A phenylalanine on a helix of the bacterial toxin ParE1/3/4 is the landmark of the surface examined here, an aromatic ring set among charged and polar neighbors. ParE1/3/4 is the target, and the binder is a 65-residue minibinder. All structures and binding effects described below come from calculation, not experiment.

Target sequence: MIDKYKITIPSVVKQDIEEIILYYQKDRNDYARQVYDRLVFRIQTLETFPEKGRIVPELQKNNIIGIREVVESYWRIIYRIENDSVIILAVIDGRRNLDDILIRKLKRKFA

Starting binder sequence: QKKYDKFSDLSPKQQEKVINYAIKQLTDEKYGGSGKPKSRKEAREYAEHLFNIMPKERLKEILKQ

Folding the sequences together gives this model.
Amino acid sequence: MIDKYKITIPSVVKQDIEEIILYYQKDRNDYARQVYDRLVFRIQTLETFPEKGRIVPELQKNNIIGIREVVESYWRIIYRIENDSVIILAVIDGRRNLDDILIRKLKRKFA
Amino acid sequence: QKKYDKFSDLSPKQQEKVINYAIKQLTDEKYGGSGKPKSRKEAREYAEHLFNIMPKERLKEILKQ
Repeated sequence: MIDKYKITIPSVVKQDIEEIILYYQKDRNDYARQVYDRLVFRIQTLETFPEKGRIVPELQKNNIIGIREVVESYWRIIYRIENDSVIILAVIDGRRNLDDILIRKLKRKFA
Repeated sequence: QKKYDKFSDLSPKQQEKVINYAIKQLTDEKYGGSGKPKSRKEAREYAEHLFNIMPKERLKEILKQ
């Protein structure tokens, strides 16, 4: 029997997803729906085996450990594991490889 | 109609494709490769879980490989 974790998606992360979806909705509504479904699916996979995601390399280099990622297409889903929960911290476009954006998103108020 | 409502609606070959996808999601070095099913039963349970939550487009992609 496999362990199941509770997934928590804070409102600031829901806003991250909404920004991605709105970008596509203006021209490609059907594609925007597919993107939403794929992101939600990838997040939901973290209910089991959440250690499958690698530690975020740019955070590890900055002595920030325990923050992991999984990838859907070019979107990075940033999260941490807390007891029996998985807390989603950010969803970012991996093609925008800017450490400042990730750090800024991780400093947002979550609770 | 072509809807797959349950994992058992898939042919044995199609089930194998979903199981292989599930194992790859756990063991892929891209993700650190730290997850591993303990048994064939556990791998199947995970595959059934993924089947129940995945978008239909994802299932179509898996079955085409």

Every mutation is made in the binder. Each variant is built on, and compared with, the best design so far, called the baseline.

## Variant 1: I53E and E57S

I53E in helix 2 and E57S in helix 3 together give weaker predicted binding. Neither the starting design nor this variant can be placed reliably on the target, so contacts offer no explanation. Both mutations are dropped.

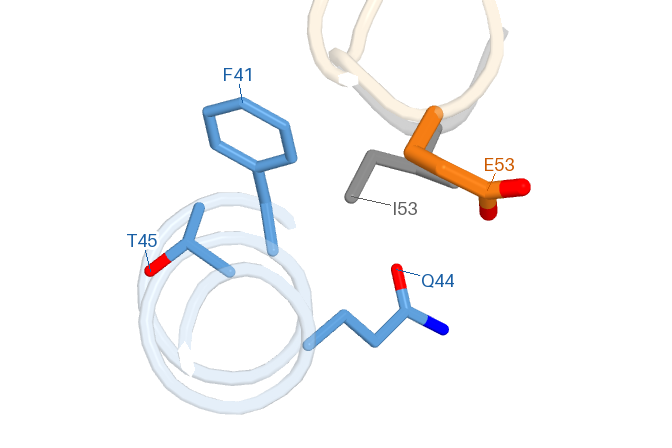
I53E near target F41, Q44 and T45, with the old side chain in gray, the new one in orange and target residues in blue. The close-ups each come from a single predicted structure, whose polar contacts are dashed; the description keeps to bonds found in a majority of the models.

## Variant 2: R58L

R58L, in helix 3, brings a large predicted gain. The binder now adopts a well-defined pose, with L58 resting against target R38 and F41. Leucine plausibly suits the aromatic ring and the hydrocarbon stem of R38, whereas arginine would bring like charges together. This variant becomes the baseline.

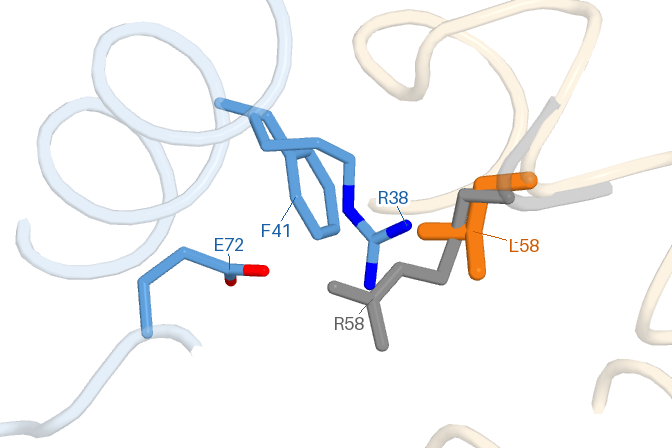
R58L with target R38, F41 and E72.

## Variant 3: S34D and Y46H

Combining S34D in a loop with Y46H in helix 2 is strongly disfavored by the calculation. In the baseline, S34 hydrogen-bonds to the backbone of target E51 and K52, while Y46 touches target I2, T48 and F49 and hydrogen-bonds to K52. The variant has no dependable pose, and this comparison alone cannot divide the loss between the mutations.

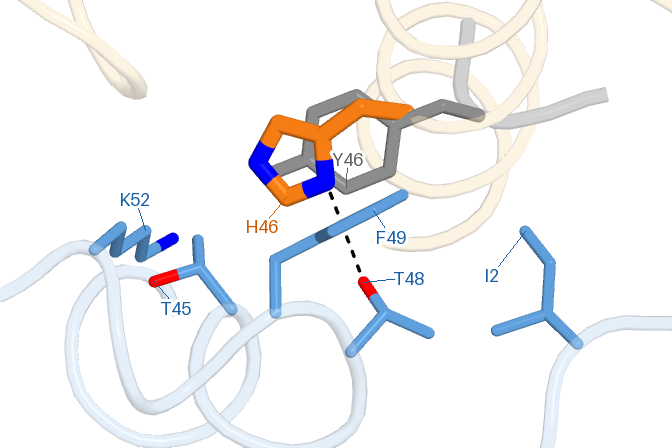
Y46H with target I2, T45, T48, F49 and K52.

## Variant 4: S34D

With S34D alone, predicted binding is essentially unchanged. The serine's hydrogen bonds give way to a backbone-to-backbone bond with target K52, which needs no particular side chain. The preceding loss therefore seems to involve Y46H, alone or in combination. The baseline keeps S34.

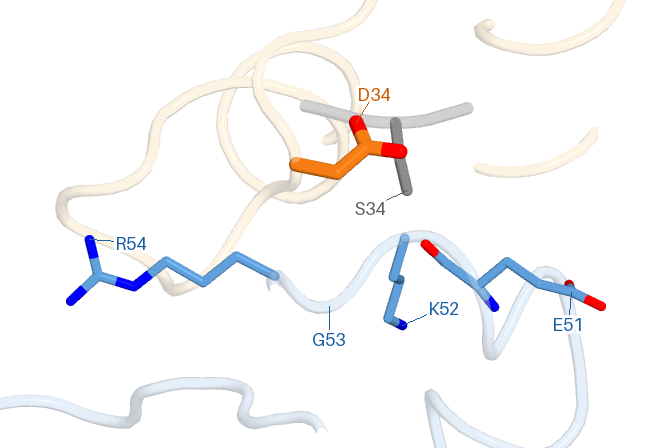
S34D with target E51, K52, G53 and R54.

## Variant 5: E29D

The loop mutation E29D ranks about level with the baseline. E29 has no lasting target contact, whereas D29 forms a salt bridge with target R54, and binder Y31 gains a backbone hydrogen bond with target V71. Meanwhile binder E42 loses target F49, and binder H49 loses its hydrogen bond to target E47. These changes may cancel, and the mutation is not retained.

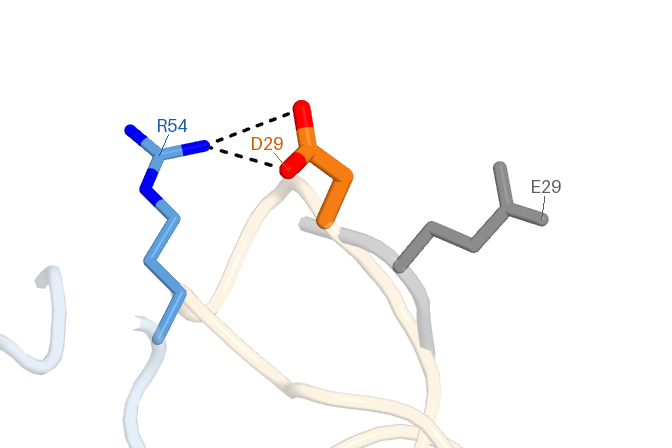
E29D with target R54.

## Variant 6: E42P

Predicted binding is reduced by E42P in helix 2. The glutamate lies against target I2 and F49, but with proline the pose becomes uncertain. Proline lacks the amide hydrogen used in helical hydrogen bonding, so local distortion may add to the loss of the glutamate.

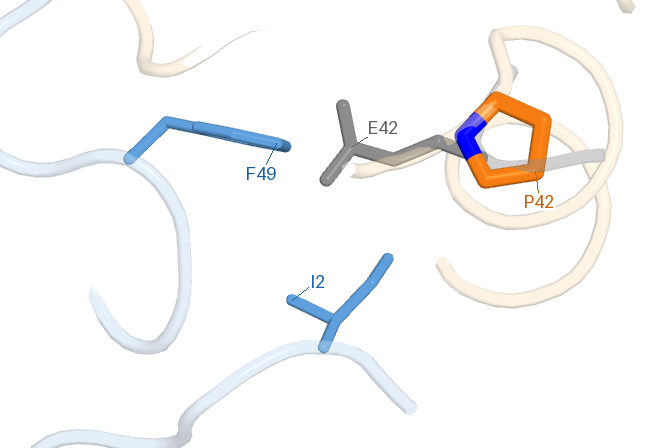
E42P with target I2 and F49.

## Variant 7: Q25Y

Q25Y, in helix 1, produces a large predicted loss. Q25 hydrogen-bonds to target R42, and the tyrosine variant finds no reliable placement. A bulky, rigid ring probably fits poorly where a flexible polar side chain meets the arginine.

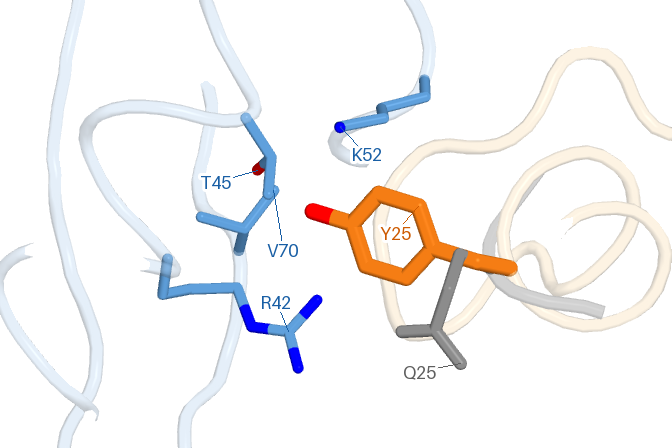
Q25Y, with the variant overlaid on the earlier design's pose, near target R42, T45, K52 and V70.

## Variant 8: I53E

On the present baseline, I53E alone ranks far lower. The isoleucine in helix 2 nestles against target F41, Q44 and T45, and its replacement leaves the binder without a settled pose. A carboxylate is probably costly to shield from water beside F41, particularly with the acidic target residue E47 on the same stretch of surface.

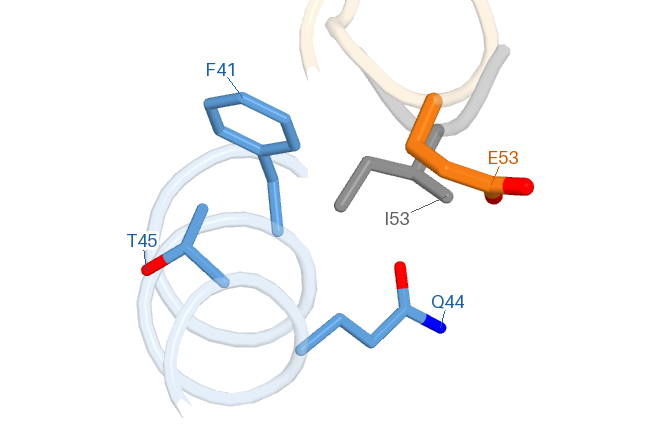
I53E with target F41, Q44 and T45.

## Variant 9: Y46S

Predicted binding is weaker with Y46S in helix 2. Serine makes no persistent contact, giving up the tyrosine's packing with target I2, T48 and F49 and its hydrogen bond to K52. Binder L26, S34 and E45 also lose contacts, although Y31 gains the backbone bond with target V71. Serine appears too short to reach this surface.

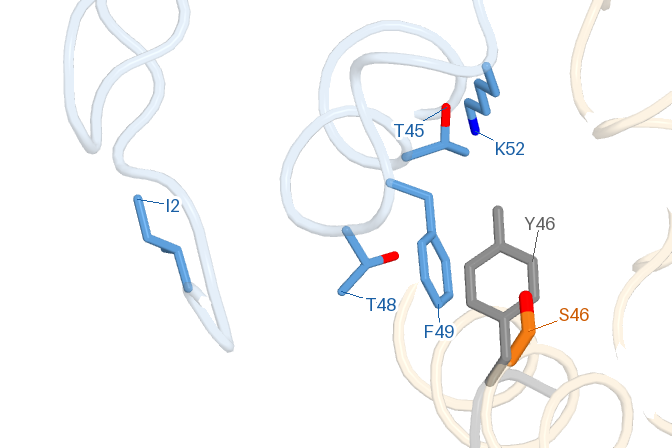
Y46S with target I2, T45, T48, F49 and K52.

## Variant 10: P55L

The calculation strongly disfavors P55L, in the loop between helices 2 and 3. P55 sits against target D37 and F41, while the leucine variant cannot be positioned with confidence. Proline may both provide a compact contact and shape the turn that presents binder L58.

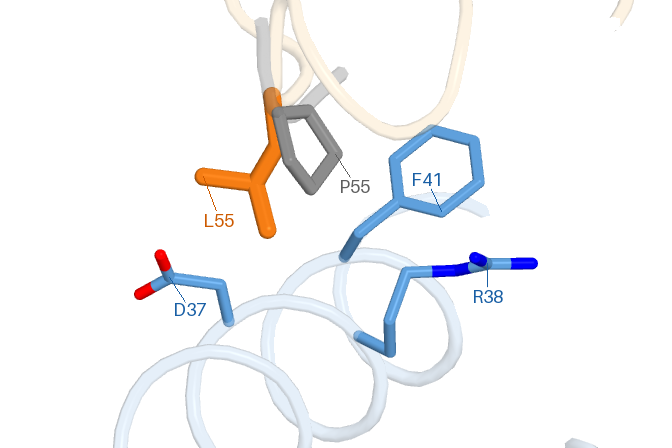
P55L, with the variant overlaid on the earlier design's pose, near target D37, R38 and F41.

## Variant 11: E42M

E42M, in helix 2, ranks lower. Methionine keeps the contact with target F49 but not with I2, and the hydrogen bond from binder H49 to target E47 disappears. Because methionine is well suited to helices, backbone distortion is unlikely to be the whole story at this position.

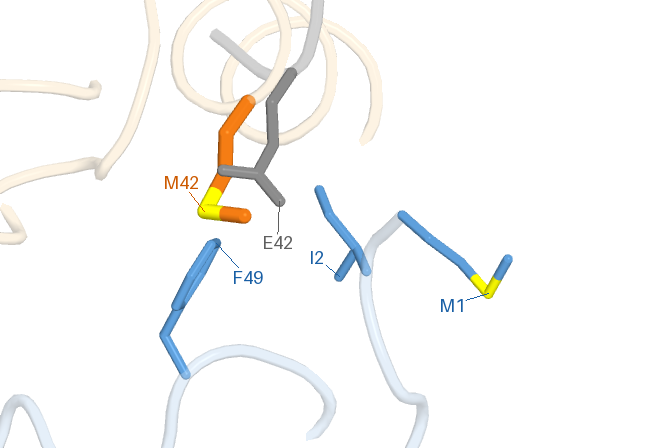
E42M with target M1, I2 and F49.

## Variant 12: Q25E

With Q25E in helix 1, predicted binding is much stronger. The hydrogen bond to target R42 becomes a salt bridge, and the likely advantage is a complementary charge on a side chain of almost identical shape.

Elsewhere, binder Y31 gains packing against target R42 and the backbone bond with V71, and binder Y46 settles against target K52. Lost are the hydrogen bonds from binder S34 to the target E51 backbone and from binder H49 to target E47, along with a salt bridge between binder E61 and target R38. The new baseline carries R58L and Q25E.

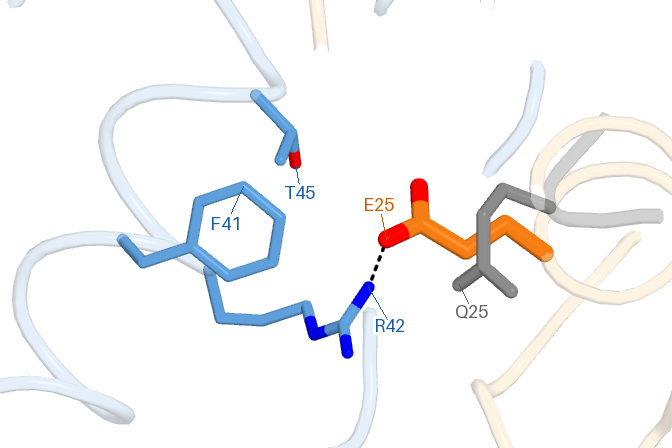
Q25E with target F41, R42 and T45.

## Variant 13: E42Y

E42Y, in helix 2, gives a predicted loss. Tyrosine touches target F49 just as glutamate does, while binder Y46 gains contact with target T45 and binder H49 hydrogen-bonds to the target Q44 backbone. These contacts do not explain the result. Like proline and methionine, tyrosine removes a negative charge, which may matter here.

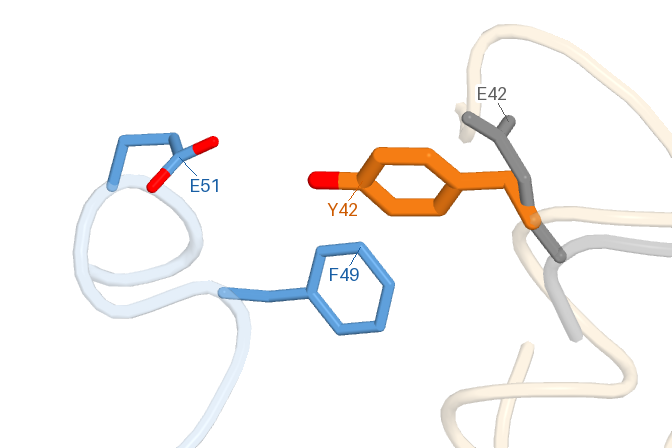
E42Y with target F49 and E51.

## Variant 14: E25Y and L58V

Pairing E25Y in helix 1 with L58V in helix 3 sharply reduces predicted binding. Tyrosine cannot form the salt bridge with target R42, the shorter valine may not reach target R38 and F41 as leucine does, and no trustworthy pose emerges. Tyrosine at position 25 is already unfavorable in variant 7, so the cost of valine remains unknown.

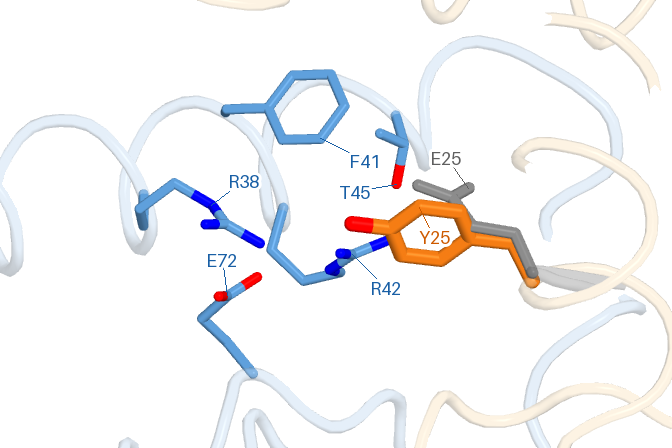
E25Y, with the variant overlaid on the earlier design's pose, near target R38, F41, R42, T45 and E72.

## Variant 15: Y21F

A large predicted loss follows Y21F in helix 1. Y21 hydrogen-bonds to target R42, whereas phenylalanine only leans against target F41. Since the side chains differ by just a hydroxyl group, the bond to R42 appears important, and aromatic contact does not replace it.

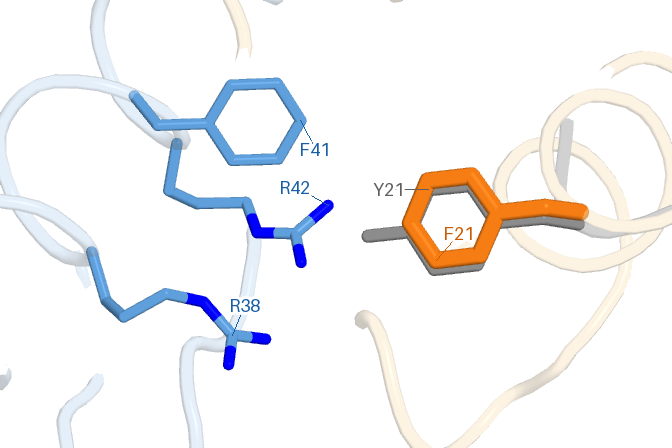
Y21F with target R38, F41 and R42.

## Variant 16: Y46H and I53K

Together, Y46H and I53K in helix 2 improve predicted binding. H46 trades the tyrosine's interactions with target K52 for packing and a hydrogen bond with T48, while staying against F49. K53 keeps contact with target F41 and Q44, presumably through its hydrocarbon stem, but leaves T45. Binder E25 now touches and hydrogen-bonds to target T45 and adds a salt bridge with K52.

The smaller ring may free K52 for E25, though neither mutation is tested alone and neither can claim the gain. The contrast with variant 3 suggests that the effect of histidine depends on its surroundings. Both mutations join the baseline.

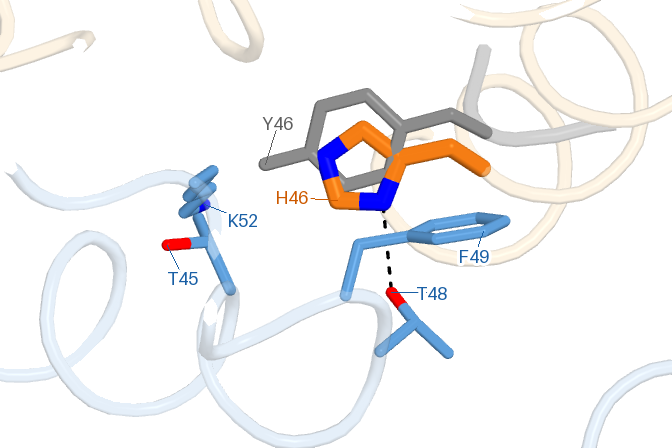
Y46H with target T45, T48, F49 and K52.

## Variant 17: L26M

L26M, in helix 1, leaves predicted binding about the same. Methionine covers target F49 and K52 as leucine does, although binder S34 loses contact with target R54. Either aliphatic side chain seems adequate, and L26 stays.

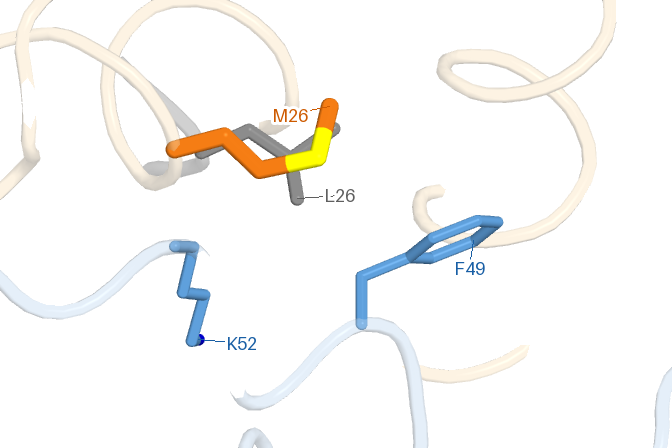
L26M with target F49 and K52.

## Variant 18: E45A

The calculation shows no clear preference for or against E45A in helix 2. Glutamate touches target I2, while alanine has no consistent partner. This contact near the target's N terminus appears to contribute little, and the baseline is kept.

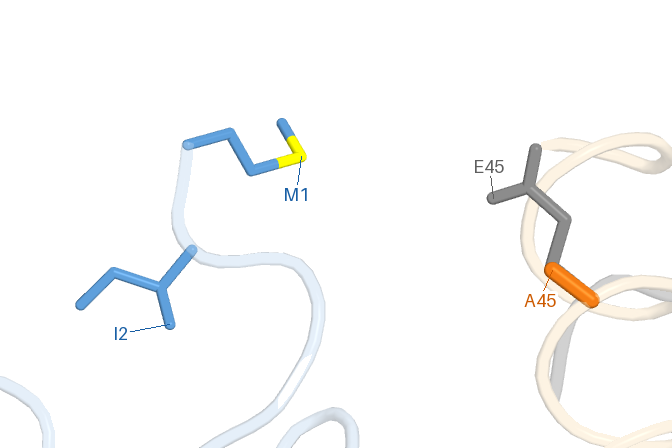
E45A with target M1 and I2.

## Variant 19: E45A and K53F

E45A combined with K53F, both in helix 2, ranks much like the baseline. Here A45 does touch target I2, and F53 contacts target F41, Q44 and T45, but binder H49 loses its hydrogen bond to the target Q44 backbone. Since E45A alone is neutral, the positive charge at position 53 seems dispensable. Neither mutation is adopted.

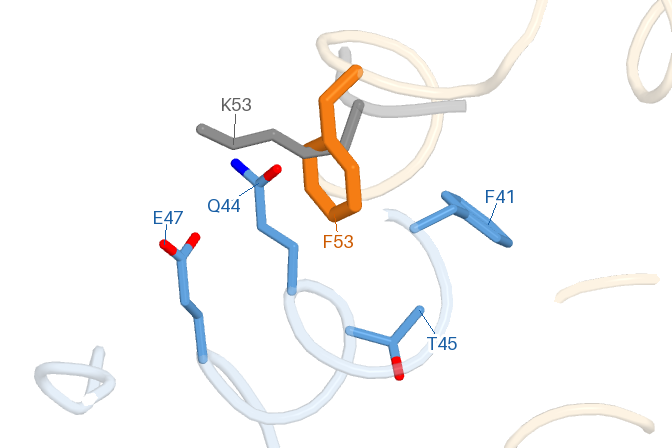
K53F with target F41, Q44, T45 and E47.

## The final design and what the target favors

The best design is variant 16, carrying Q25E, Y46H, I53K and R58L. It ranks far higher than the starting design, and its interface is predicted with confidence.

Final binder sequence: QKKYDKFSDLSPKQQEKVINYAIKELTDEKYGGSGKPKSRKEAREHAEHLFNKMPKELLKEILKQ

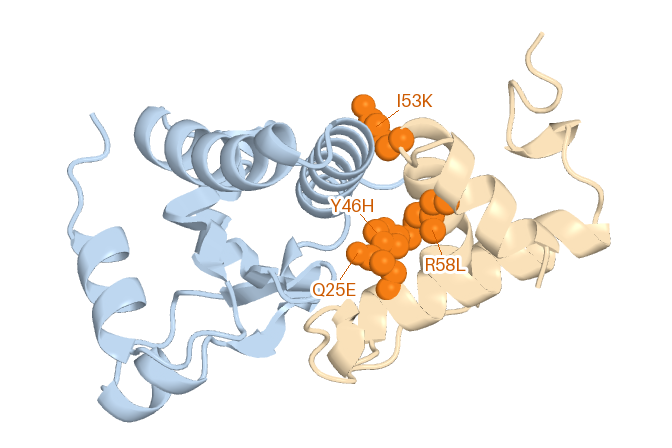
The whole final complex, with the target in pale blue, the binder in pale orange and the side chains that differ from the start as orange spheres.

The predictions favor hydrocarbon contact around target F41, which is surrounded by binder Y21, L50, K53, M54, P55 and L58. Leucine is strongly preferred to arginine at position 58, as is proline to leucine at 55. Position 53 accommodates isoleucine, lysine or phenylalanine in the designs examined, but glutamate is disfavored.

Beside this patch, target R42 favors oxygen-bearing partners: the hydroxyl of binder Y21 and the carboxylate of binder E25, which also engages target T45 and K52. Removing that hydroxyl or placing tyrosine at position 25 carries a large predicted cost.

Around target T48 and F49, the calculation favors leucine or methionine at binder position 26, glutamate over proline, methionine or tyrosine at 42, and a ring at 46. Serine there is disfavored, and histidine ranks higher only in the design that also has E25 and K53. Binder Y31, G32 and S34 complete the modeled interface through backbone hydrogen bonds with target V71, R54 and K52, respectively. Positions 29, 34 and 45 tolerate the substitutions tested singly, and an added contact at the loop, even a salt bridge, need not improve predicted binding.